Designing a Minibinder for a Bacterial Cupin Protein

A surface made largely of small and nonpolar residues poses a chemical problem: it offers few charges to pair with, so a binder must find much of its grip through shape and backbone groups. This site on a bacterial cupin type-2 domain-containing protein combined an alanine- and leucine-rich helix, strand residues including an arginine, and loops containing glycine and proline.

Target sequence: MHYQHLAMFGAVALMAASALAQSSGLTRTLVGRADVSVPGREAVVARVEVAPGAYAGRHTHPGDEISYVMEGEAQLLIDGQSPRTVKAGESFVVPAGVVHDAHNSGSTATRVLGVYVVEKGKPLASPAP

Starting binder, 63 residues: MLTLEQVFDEEFFIKLLKELHEEGKLDPPAMEDYLENMIYLKKKGTEEEKEEFKKFIQAVANR

Modelled complex:
């Protein structure tokens, strides 16, 4: 299984894991990764696609997410906040460690440019209850 | 009941994730996020963090 290789090599793990994620109605495709001026952090840029009817899944990131909706719309579900609909052309921020989800209740794919300013060496996303 | 040894055994955990996926118990994010988190915690996690992860996986399995 390709997951054993992912455990031993961070970047390789992310690519293989993205392929498996496509079967869940959510894909996260790495677009870029670069150091930022804050020591110990990096910027990860991904294209996130949420299929019609799908949820991104409740999760956290080890840093802030600053995202822009490229196409479609989603209901953004951030713990401690009322649900918010975000649409193409809008941006949103999810603070580090805050559990959140997104639901595409529409009939077309929702595409988001996700920018994550996160601690190096930690998983980009962590599933949450 | 799952044990810490089972959850943090890569071969066992991958089989478990496949079973949970087939049973419809894994909500997004997909299996890859679960696996990446297990591997990180195995290498870098505190005992408290590992125990919390095991409890979370047990709850997923009990859905």
């Amino acid at each position: 299984m390709h997951y054993q290789h992912l455990a031993m090599f961070g970047a390789v793990a992310l690519m293989a894991a993205s392929a498996l994620a496509q079967s869940s109605g959510l894909t996260r495709t790495l677009v870029g990764r670069a150091d930022v001026s804050v020591p110990g952090r990096e910027a990860v840029v991904a294209r996130v696609e949420v299929a019609p009817g799908a949820y991104a899944g409740r999760h956290t990131h080890p840093g802030d997410e600053i995202s822009y909706v490229m196409e479609g719309e989603a209901q953004l579900l951030i713990d401690g906040q009322s649900p918010r609909t975000v649409k193409a052309g809008e941006s949103f921020v999810v603070p580090a460690g805050v559990v959140h989800d997104a639901h595409n209740s529409g009939s077309t794919a929702t595409r988001v440019l996700g920018v994550y300013v996160v601690e190096k060496g930690k998983p980009l996303a962590s599933p949450a209850p | 009941m799952l044990t810490l040894e089972q959850v943090f055994d890569e071969e066992f955990f991958i089989k478990l994730l496949k079973e949970l996926h087939e049973e419809g118990k894994l909500d997004p994010p997909a299996m890859e996020d679960y696996l990446e988190n297990m591997i990180y915690l195995k290498k870098k996690g505190t005992e408290e963090e590992k125990e919390e992860f095991k409890k979370f996986i047990q709850a997923v399995a009990n859905r």

The starting binder's third helix lay along the target's Gly121–Pro127 loop. Binder Asn37 hydrogen-bonded to target Ser126 and the Ala125 backbone, and binder Asp33 formed a salt bridge with target Arg28. All structures and binding effects here were computed, and experiments would be needed to confirm them. Mutations were made in the binder, and each mutant was compared with the best design so far, called the reference.

E32K/N37D made predicted binding much weaker, and the mutant could not be placed reliably. Glu32 had rested against target Ala17 and Ala21. Asp37 lacked the amide hydrogen donor of Asn37, while Lys32 reversed a charge, so either could have been responsible.

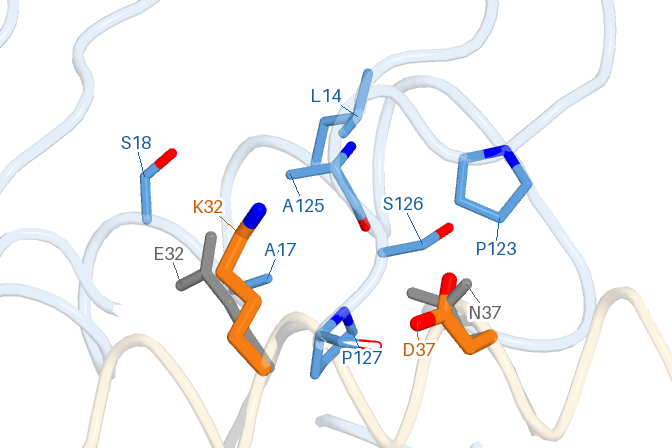
E32K/N37D on the reference pose near target Ala17, Ala125 and Ser126, with old side chains gray, new ones orange and target residues blue. Dashes in these pictures mark polar contacts in a single prediction; a bond that most other predictions lack is treated as absent in the text.

P28G/F53L was favored by the calculation and became the reference. Pro28 had contacted target Tyr55 and Ala56, whereas Gly28 grazed Ala17, Leu20, Ala21 and Ser24. Leu53 brushed target Pro127, where Phe53 had made no lasting contact. The binder shifted, bringing its Pro29 against target Ala21 and Ala56 and its Ile14 against Ala13, although the Asp33 salt bridge broke. Glycine's flexibility may have allowed this rearrangement.

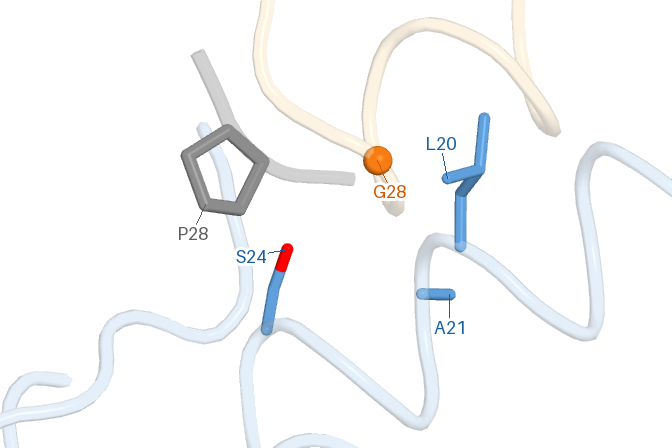
P28G near target Leu20, Ala21 and Ser24, with the old binder overlaid on the new pose.

With E10D/E36M, predicted affinity was far lower and the binding geometry uncertain. Glu10 had lightly touched target Leu6, Phe9 and Gly10, and Glu36 had lain against Leu14 and Pro123. Methionine might seem suited to those nonpolar neighbors, but the old contacts did not explain the result.

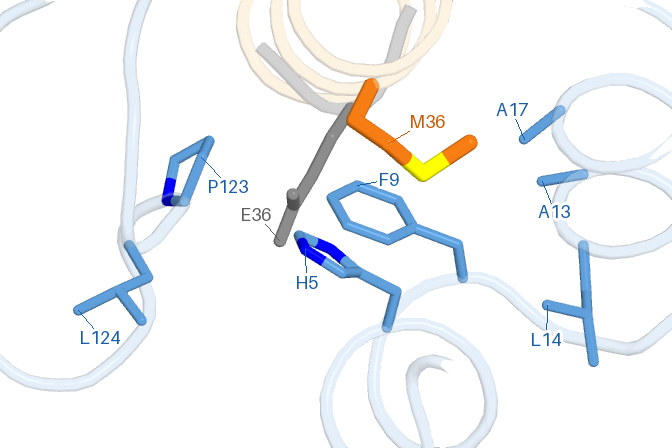
E36M near target Leu14, Ala17 and Pro123.

I14A/G28A was predicted to weaken binding greatly. Shortening binder Ile14 removed its contact with target Ala13. Ala28 settled against target Leu20, but binder Pro29 and Leu35 lost target Ala21 and Ala13, respectively. The added methyl group apparently could not make up for looser packing along the target helix.

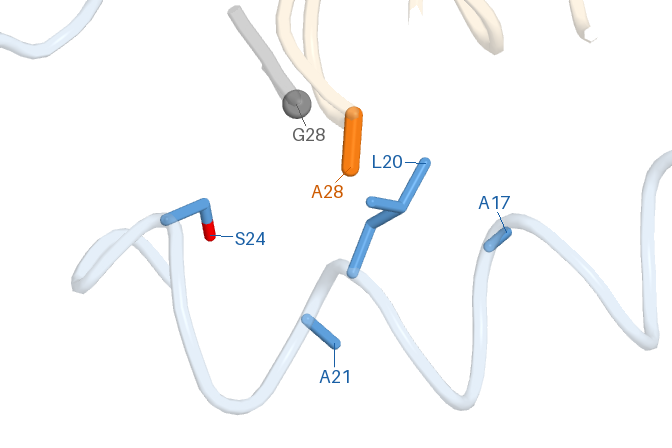
G28A near target Ala17, Leu20, Ala21 and Ser24.

The P29F/K54L/N62K mutant was expected to be a much weaker binder. Pro29 had sat among target Ala21, Leu26 and Ala56, but in a shifted pose Phe29 lay against His59 and Ala125–Pro127. Binder Ile14 lost target Ala13, and Glu32 lost its hydrogen bond to target Ser18. Positions 54 and 62 made no persistent contact before or after.

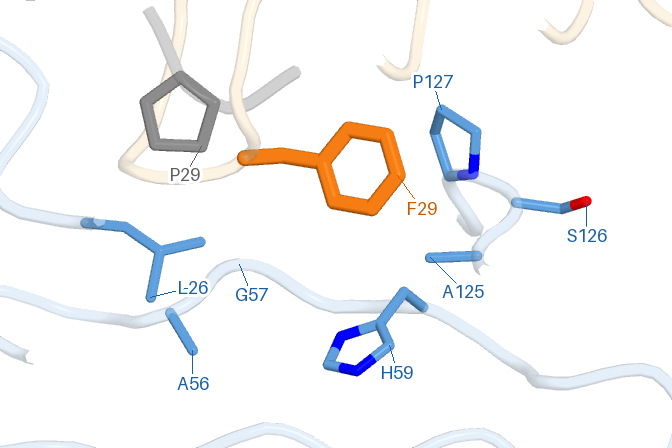
P29F near target Leu26, Ala56, His59 and Pro127.

The calculation strongly disfavored G28Q/L35M/R63H. Gln28 leaned on target Ala17, Met35 contacted Phe9 in place of Ala13 and Leu14, and His63 gave up a faint contact with Pro129. The binder moved, and its Pro29 left target Ala21 and Ala56, perhaps because the longer side chains at 28 and 35 did not fit the previous arrangement.

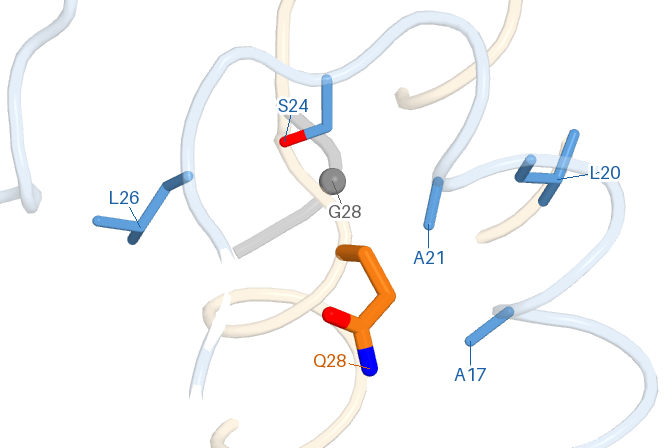
G28Q near target Ala17, Leu20 and Ala21.

Predicted binding was much weaker for D33N/N37E, which had no dependable pose. Asp33 had lain against target Ala125 and Pro127, and Asn37 had hydrogen-bonded to Ala125 and Ser126. A backbone carbonyl needs a donor, which a carboxylate cannot supply, and this could account for the losses with both Asp37 and Glu37.

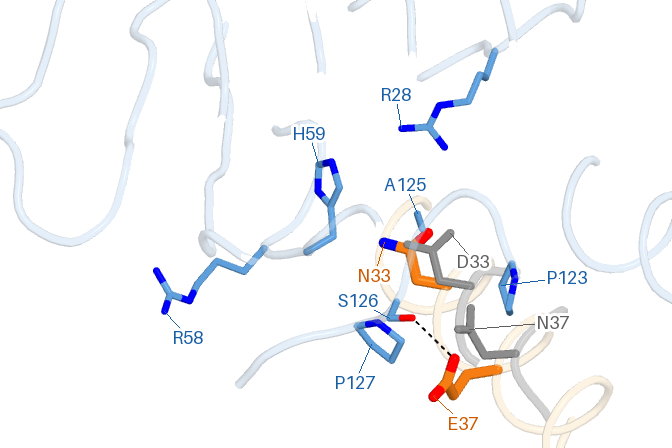
D33N/N37E near target Arg28, Ala125, Ser126 and Pro127.

E11T/D27N/L35D also gave far lower predicted affinity, with no trustworthy placement. Glu11 had contacted target Phe9, Asp27 had grazed Gly57, and Leu35 had covered Ala13 and Leu14. Burying a charge against nonpolar groups is costly, making Asp35 a plausible cause.

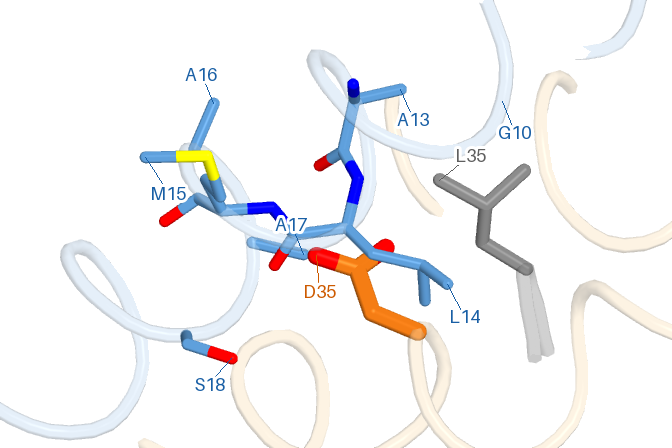
L35D on the reference pose near target Ala13, Leu14 and Ala17.

F56L/V60L was predicted to weaken binding. Leu56 reached target Pro127 and Ala128 as well as Pro129, the partner of Phe56, while position 60 stayed clear of the target. The shifted pose restored the Asp33 salt bridge but separated binder Pro29 from target Ala56 and binder Leu35 from target Leu14. Those losses seemed to outweigh the gains.

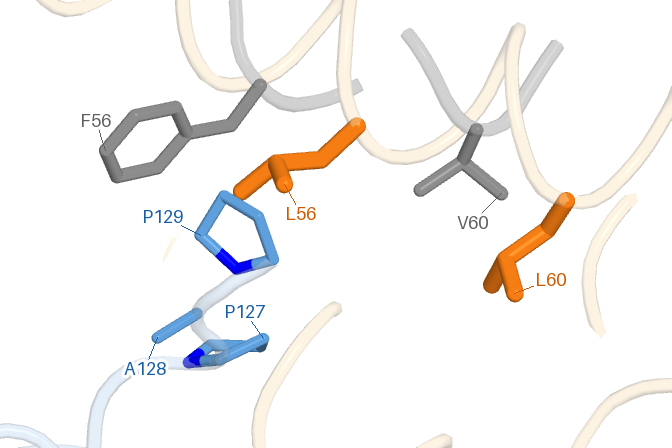
F56L/V60L near target Pro127, Ala128 and Pro129.

D27N/G28P/F56I was heavily disfavored by the calculation. Asn27 brushed target Tyr55 instead of Gly57, Pro28 pressed on Leu20 and Ser24, and Ile56 added Ala128 to the Pro129 contact. Binder Ile14 and Leu35 both lost target Ala13, and Glu32 lost packing with Ser18, suggesting again that a close fit to the target helix mattered.

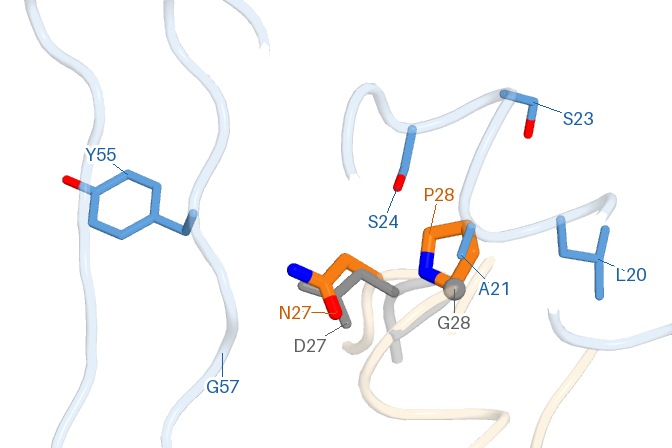
D27N/G28P near target Leu20, Ser24, Tyr55 and Gly57.

For E11V/A30S, predicted binding was far weaker. Glu11 had touched target Phe9 and Ala30 had skimmed Pro127, but neither replacement held a contact. The binder repositioned, and its Ile14, Pro29 and Glu32 lost interactions with target Ala13, Ala21 and Ser18, respectively. Recovering the Asp33 salt bridge was again insufficient.

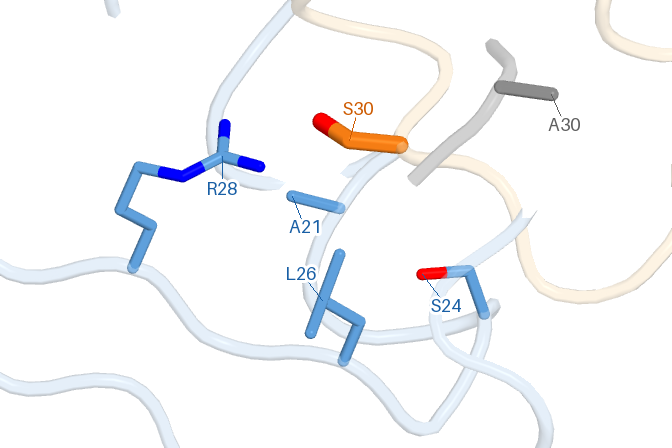
A30S near target Ala21, Ser24, Leu26 and Arg28, with the old binder overlaid on the new pose.

P29F/F56S/I57L gave much higher predicted affinity and became the reference. Phe29 kept proline's contacts with target Ala21, Leu26 and Ala56 and extended to Thr27, Arg28 and Val48. Its backbone also hydrogen-bonded to that of Ala56, and unlike proline it had a backbone NH available. Binder Glu32 gave up target Ala17 and the Ser18 hydrogen bond, but joined Asp33 in salt bridges to target Arg28, while binder Met31 took up Ala17.

Ser56 only skimmed target Pro127–Pro129, where Phe56 had rested on Pro129, and position 57 remained out of contact. Since P29F had also appeared in a strongly disfavored mutant, its value evidently depended on the accompanying changes. A smaller residue at 56 may have let the ring settle into this pocket.

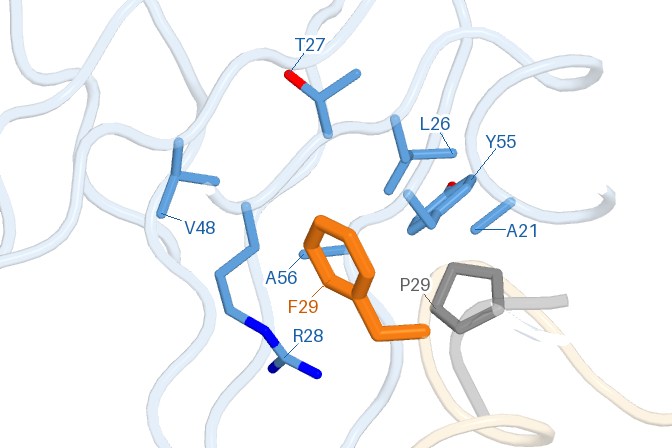
P29F near target Ala21, Leu26, Thr27, Arg28, Val48 and Ala56.

The D33E/K42E/A59F mutant was expected to bind much more weakly. Glu33 retained target Ala125 and Pro127 but lost the salt bridge to Arg28, despite having the same charge as aspartate. Phe59 touched target Pro129 as alanine had, and position 42 stayed off the interface. Binder Phe29 lost target Ala21, Thr27 and Val48, hinting that the salt bridge and pocket depended on a shared, precise geometry.

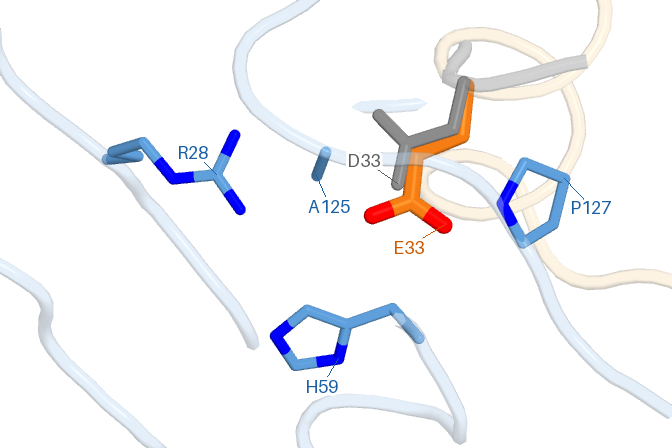
D33E near target Arg28, His59, Ala125 and Pro127.

F29K/E32L/L35N sharply lowered predicted affinity and left the pose unresolved. It replaced the ring in the pocket with a charged chain, removed an acid paired with target Arg28, and made the residue covering target Ala13 and Leu14 polar. Any of these mismatches could have been costly.

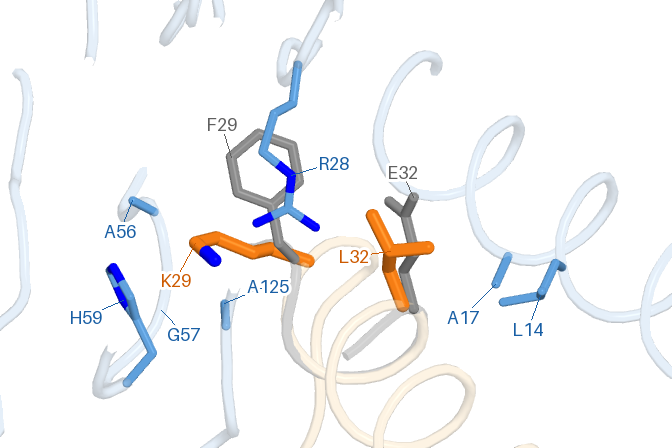
F29K/E32L on the reference pose near target Ala17, Arg28 and Ala56.

G28I/E32Y was likewise strongly disfavored, and no reliable complex emerged. Gly28 had formed a backbone hydrogen bond with target Tyr55, which a branched residue might have hindered. Tyr32 lacked the charge that Glu32 had offered target Arg28.

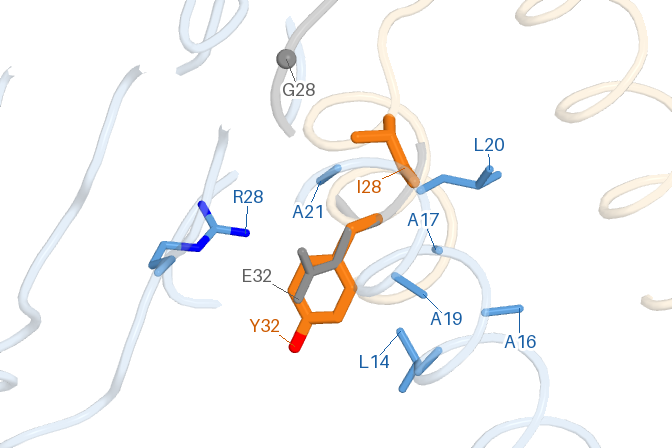
G28I/E32Y on the reference pose near target Ala17, Leu20, Ala21 and Arg28.

Predicted binding became much weaker with K43E/S56I. Position 43 had no stable contact in either form, while Ile56 packed more firmly than serine on target Pro127–Pro129. However, binder Phe29 lost target Thr27 and Val48, and the Glu32 salt bridge broke. Tighter packing at the target's tail may have drawn the binder away from the pocket.

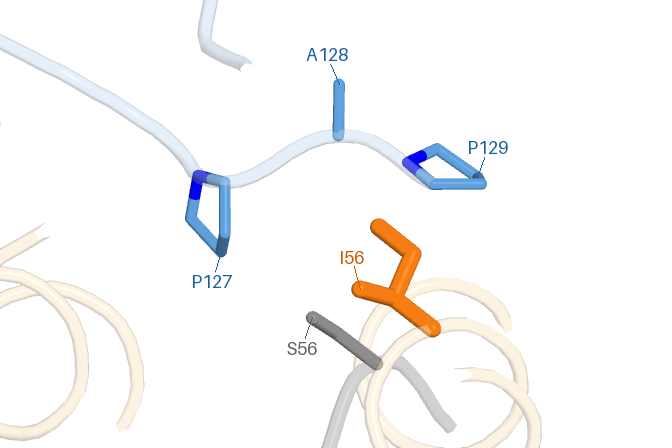
S56I near target Pro127, Ala128 and Pro129.

D33V/Y40A/V60D was predicted to weaken binding severely, with the pose left in doubt. It removed the Asp33 charge facing target Arg28 and the Tyr40 ring lying on Lys122 and Pro123, and it introduced an acid where Val60 had met Pro129. These effects could not be separated.

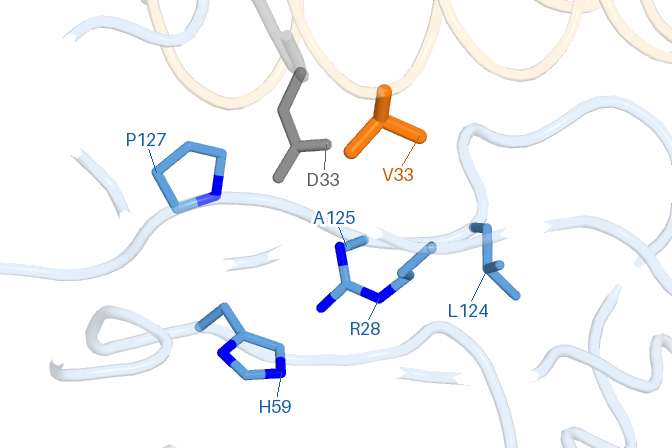
D33V near target Arg28, Ala125 and Pro127.

With F29Y/A30S, predicted affinity was much lower. In a shifted pose, Tyr29 left the pocket, hydrogen-bonded to target His59 and contacted Gly57, Ala125 and Pro127. Ser30 lost alanine's light touch on target Pro127, and the Glu32 salt bridge disappeared. The hydroxyl may have suited the pocket poorly, although phenylalanine had once strayed similarly and A30S had appeared in another disfavored mutant.

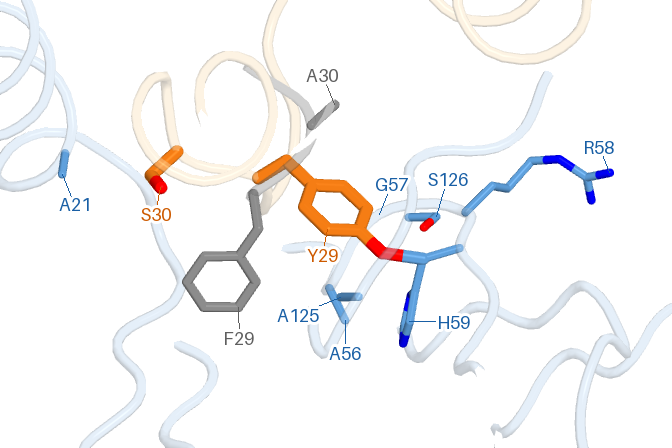
F29Y/A30S near target Ala21, Ala56, Gly57 and His59.

D27N/F29W/S56A was expected to be a far weaker binder. Trp29 kept most of the pocket and hydrogen-bonded to the target Leu26 backbone, but lost Ala21 and the backbone bond to Ala56. Asn27, replacing a lightly touching aspartate, bonded to the backbones of target Tyr55 and Ala56, and Ala56 of the binder packed on target Ala128 and Pro129. The Glu32 salt bridge broke, and binder Val60 and Arg63 left target Pro129. The new hydrogen bonds apparently did not compensate.

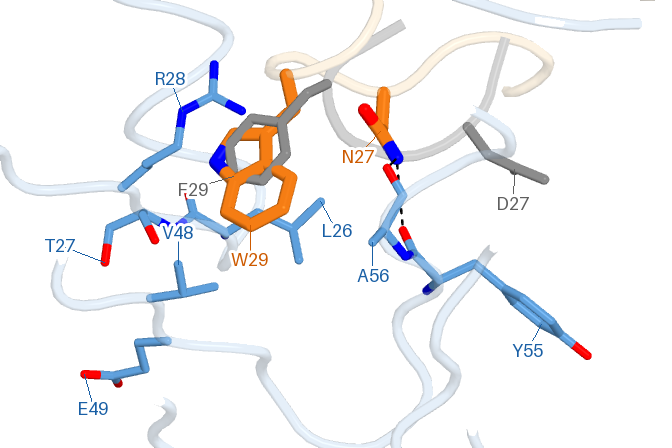
D27N/F29W near target Leu26, Arg28, Val48, Tyr55 and Ala56.

The best design overall was therefore the P29F/F56S/I57L mutant, which also carried P28G/F53L. Its predicted binding was much stronger than that of the starting binder, and its interface was modelled with confidence.

Final sequence: MLTLEQVFDEEFFIKLLKELHEEGKLDGFAMEDYLENMIYLKKKGTEEEKEELKKSLQAVANR

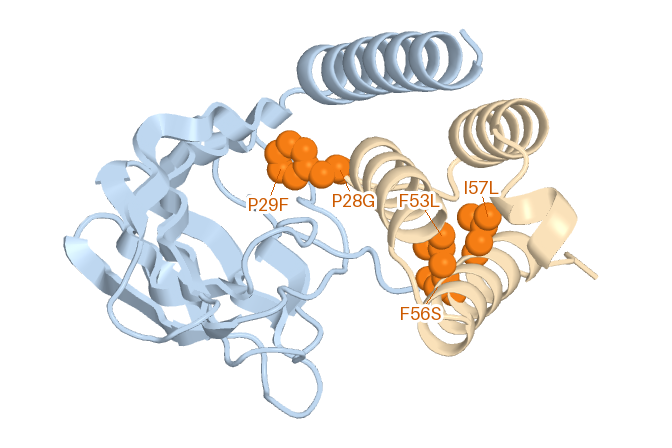
The final complex, with the target pale blue, the binder pale orange and side chains that differ from the start as orange spheres.

For this target, the predictions favored glycine at binder position 28 and phenylalanine at 29, with their backbones bonded to target Tyr55 and Ala56 and the ring seated among Ala21, Leu26, Thr27, Arg28 and Val48. They favored acids at 32 and 33, specifically glutamate and aspartate, paired with target Arg28, and an amide at 37 bonded to Ala125 and Ser126. Nonpolar binder residues Ile14, Met31, Leu35 and Ile39 covered the target helix, while binder Tyr34 and Tyr40 lay along its Lys122–Pro127 loop. Serine at 56 accompanied the best fit of the ring.

The calculations disfavored mutants with larger residues at 28, polar ones at 35, acids at 37, or lysine, tyrosine or tryptophan at 29. They also argued against gaining contacts on the target's tail at the expense of the pocket or helix. Because every mutant combined changes, these preferences remained inferences about positions acting together.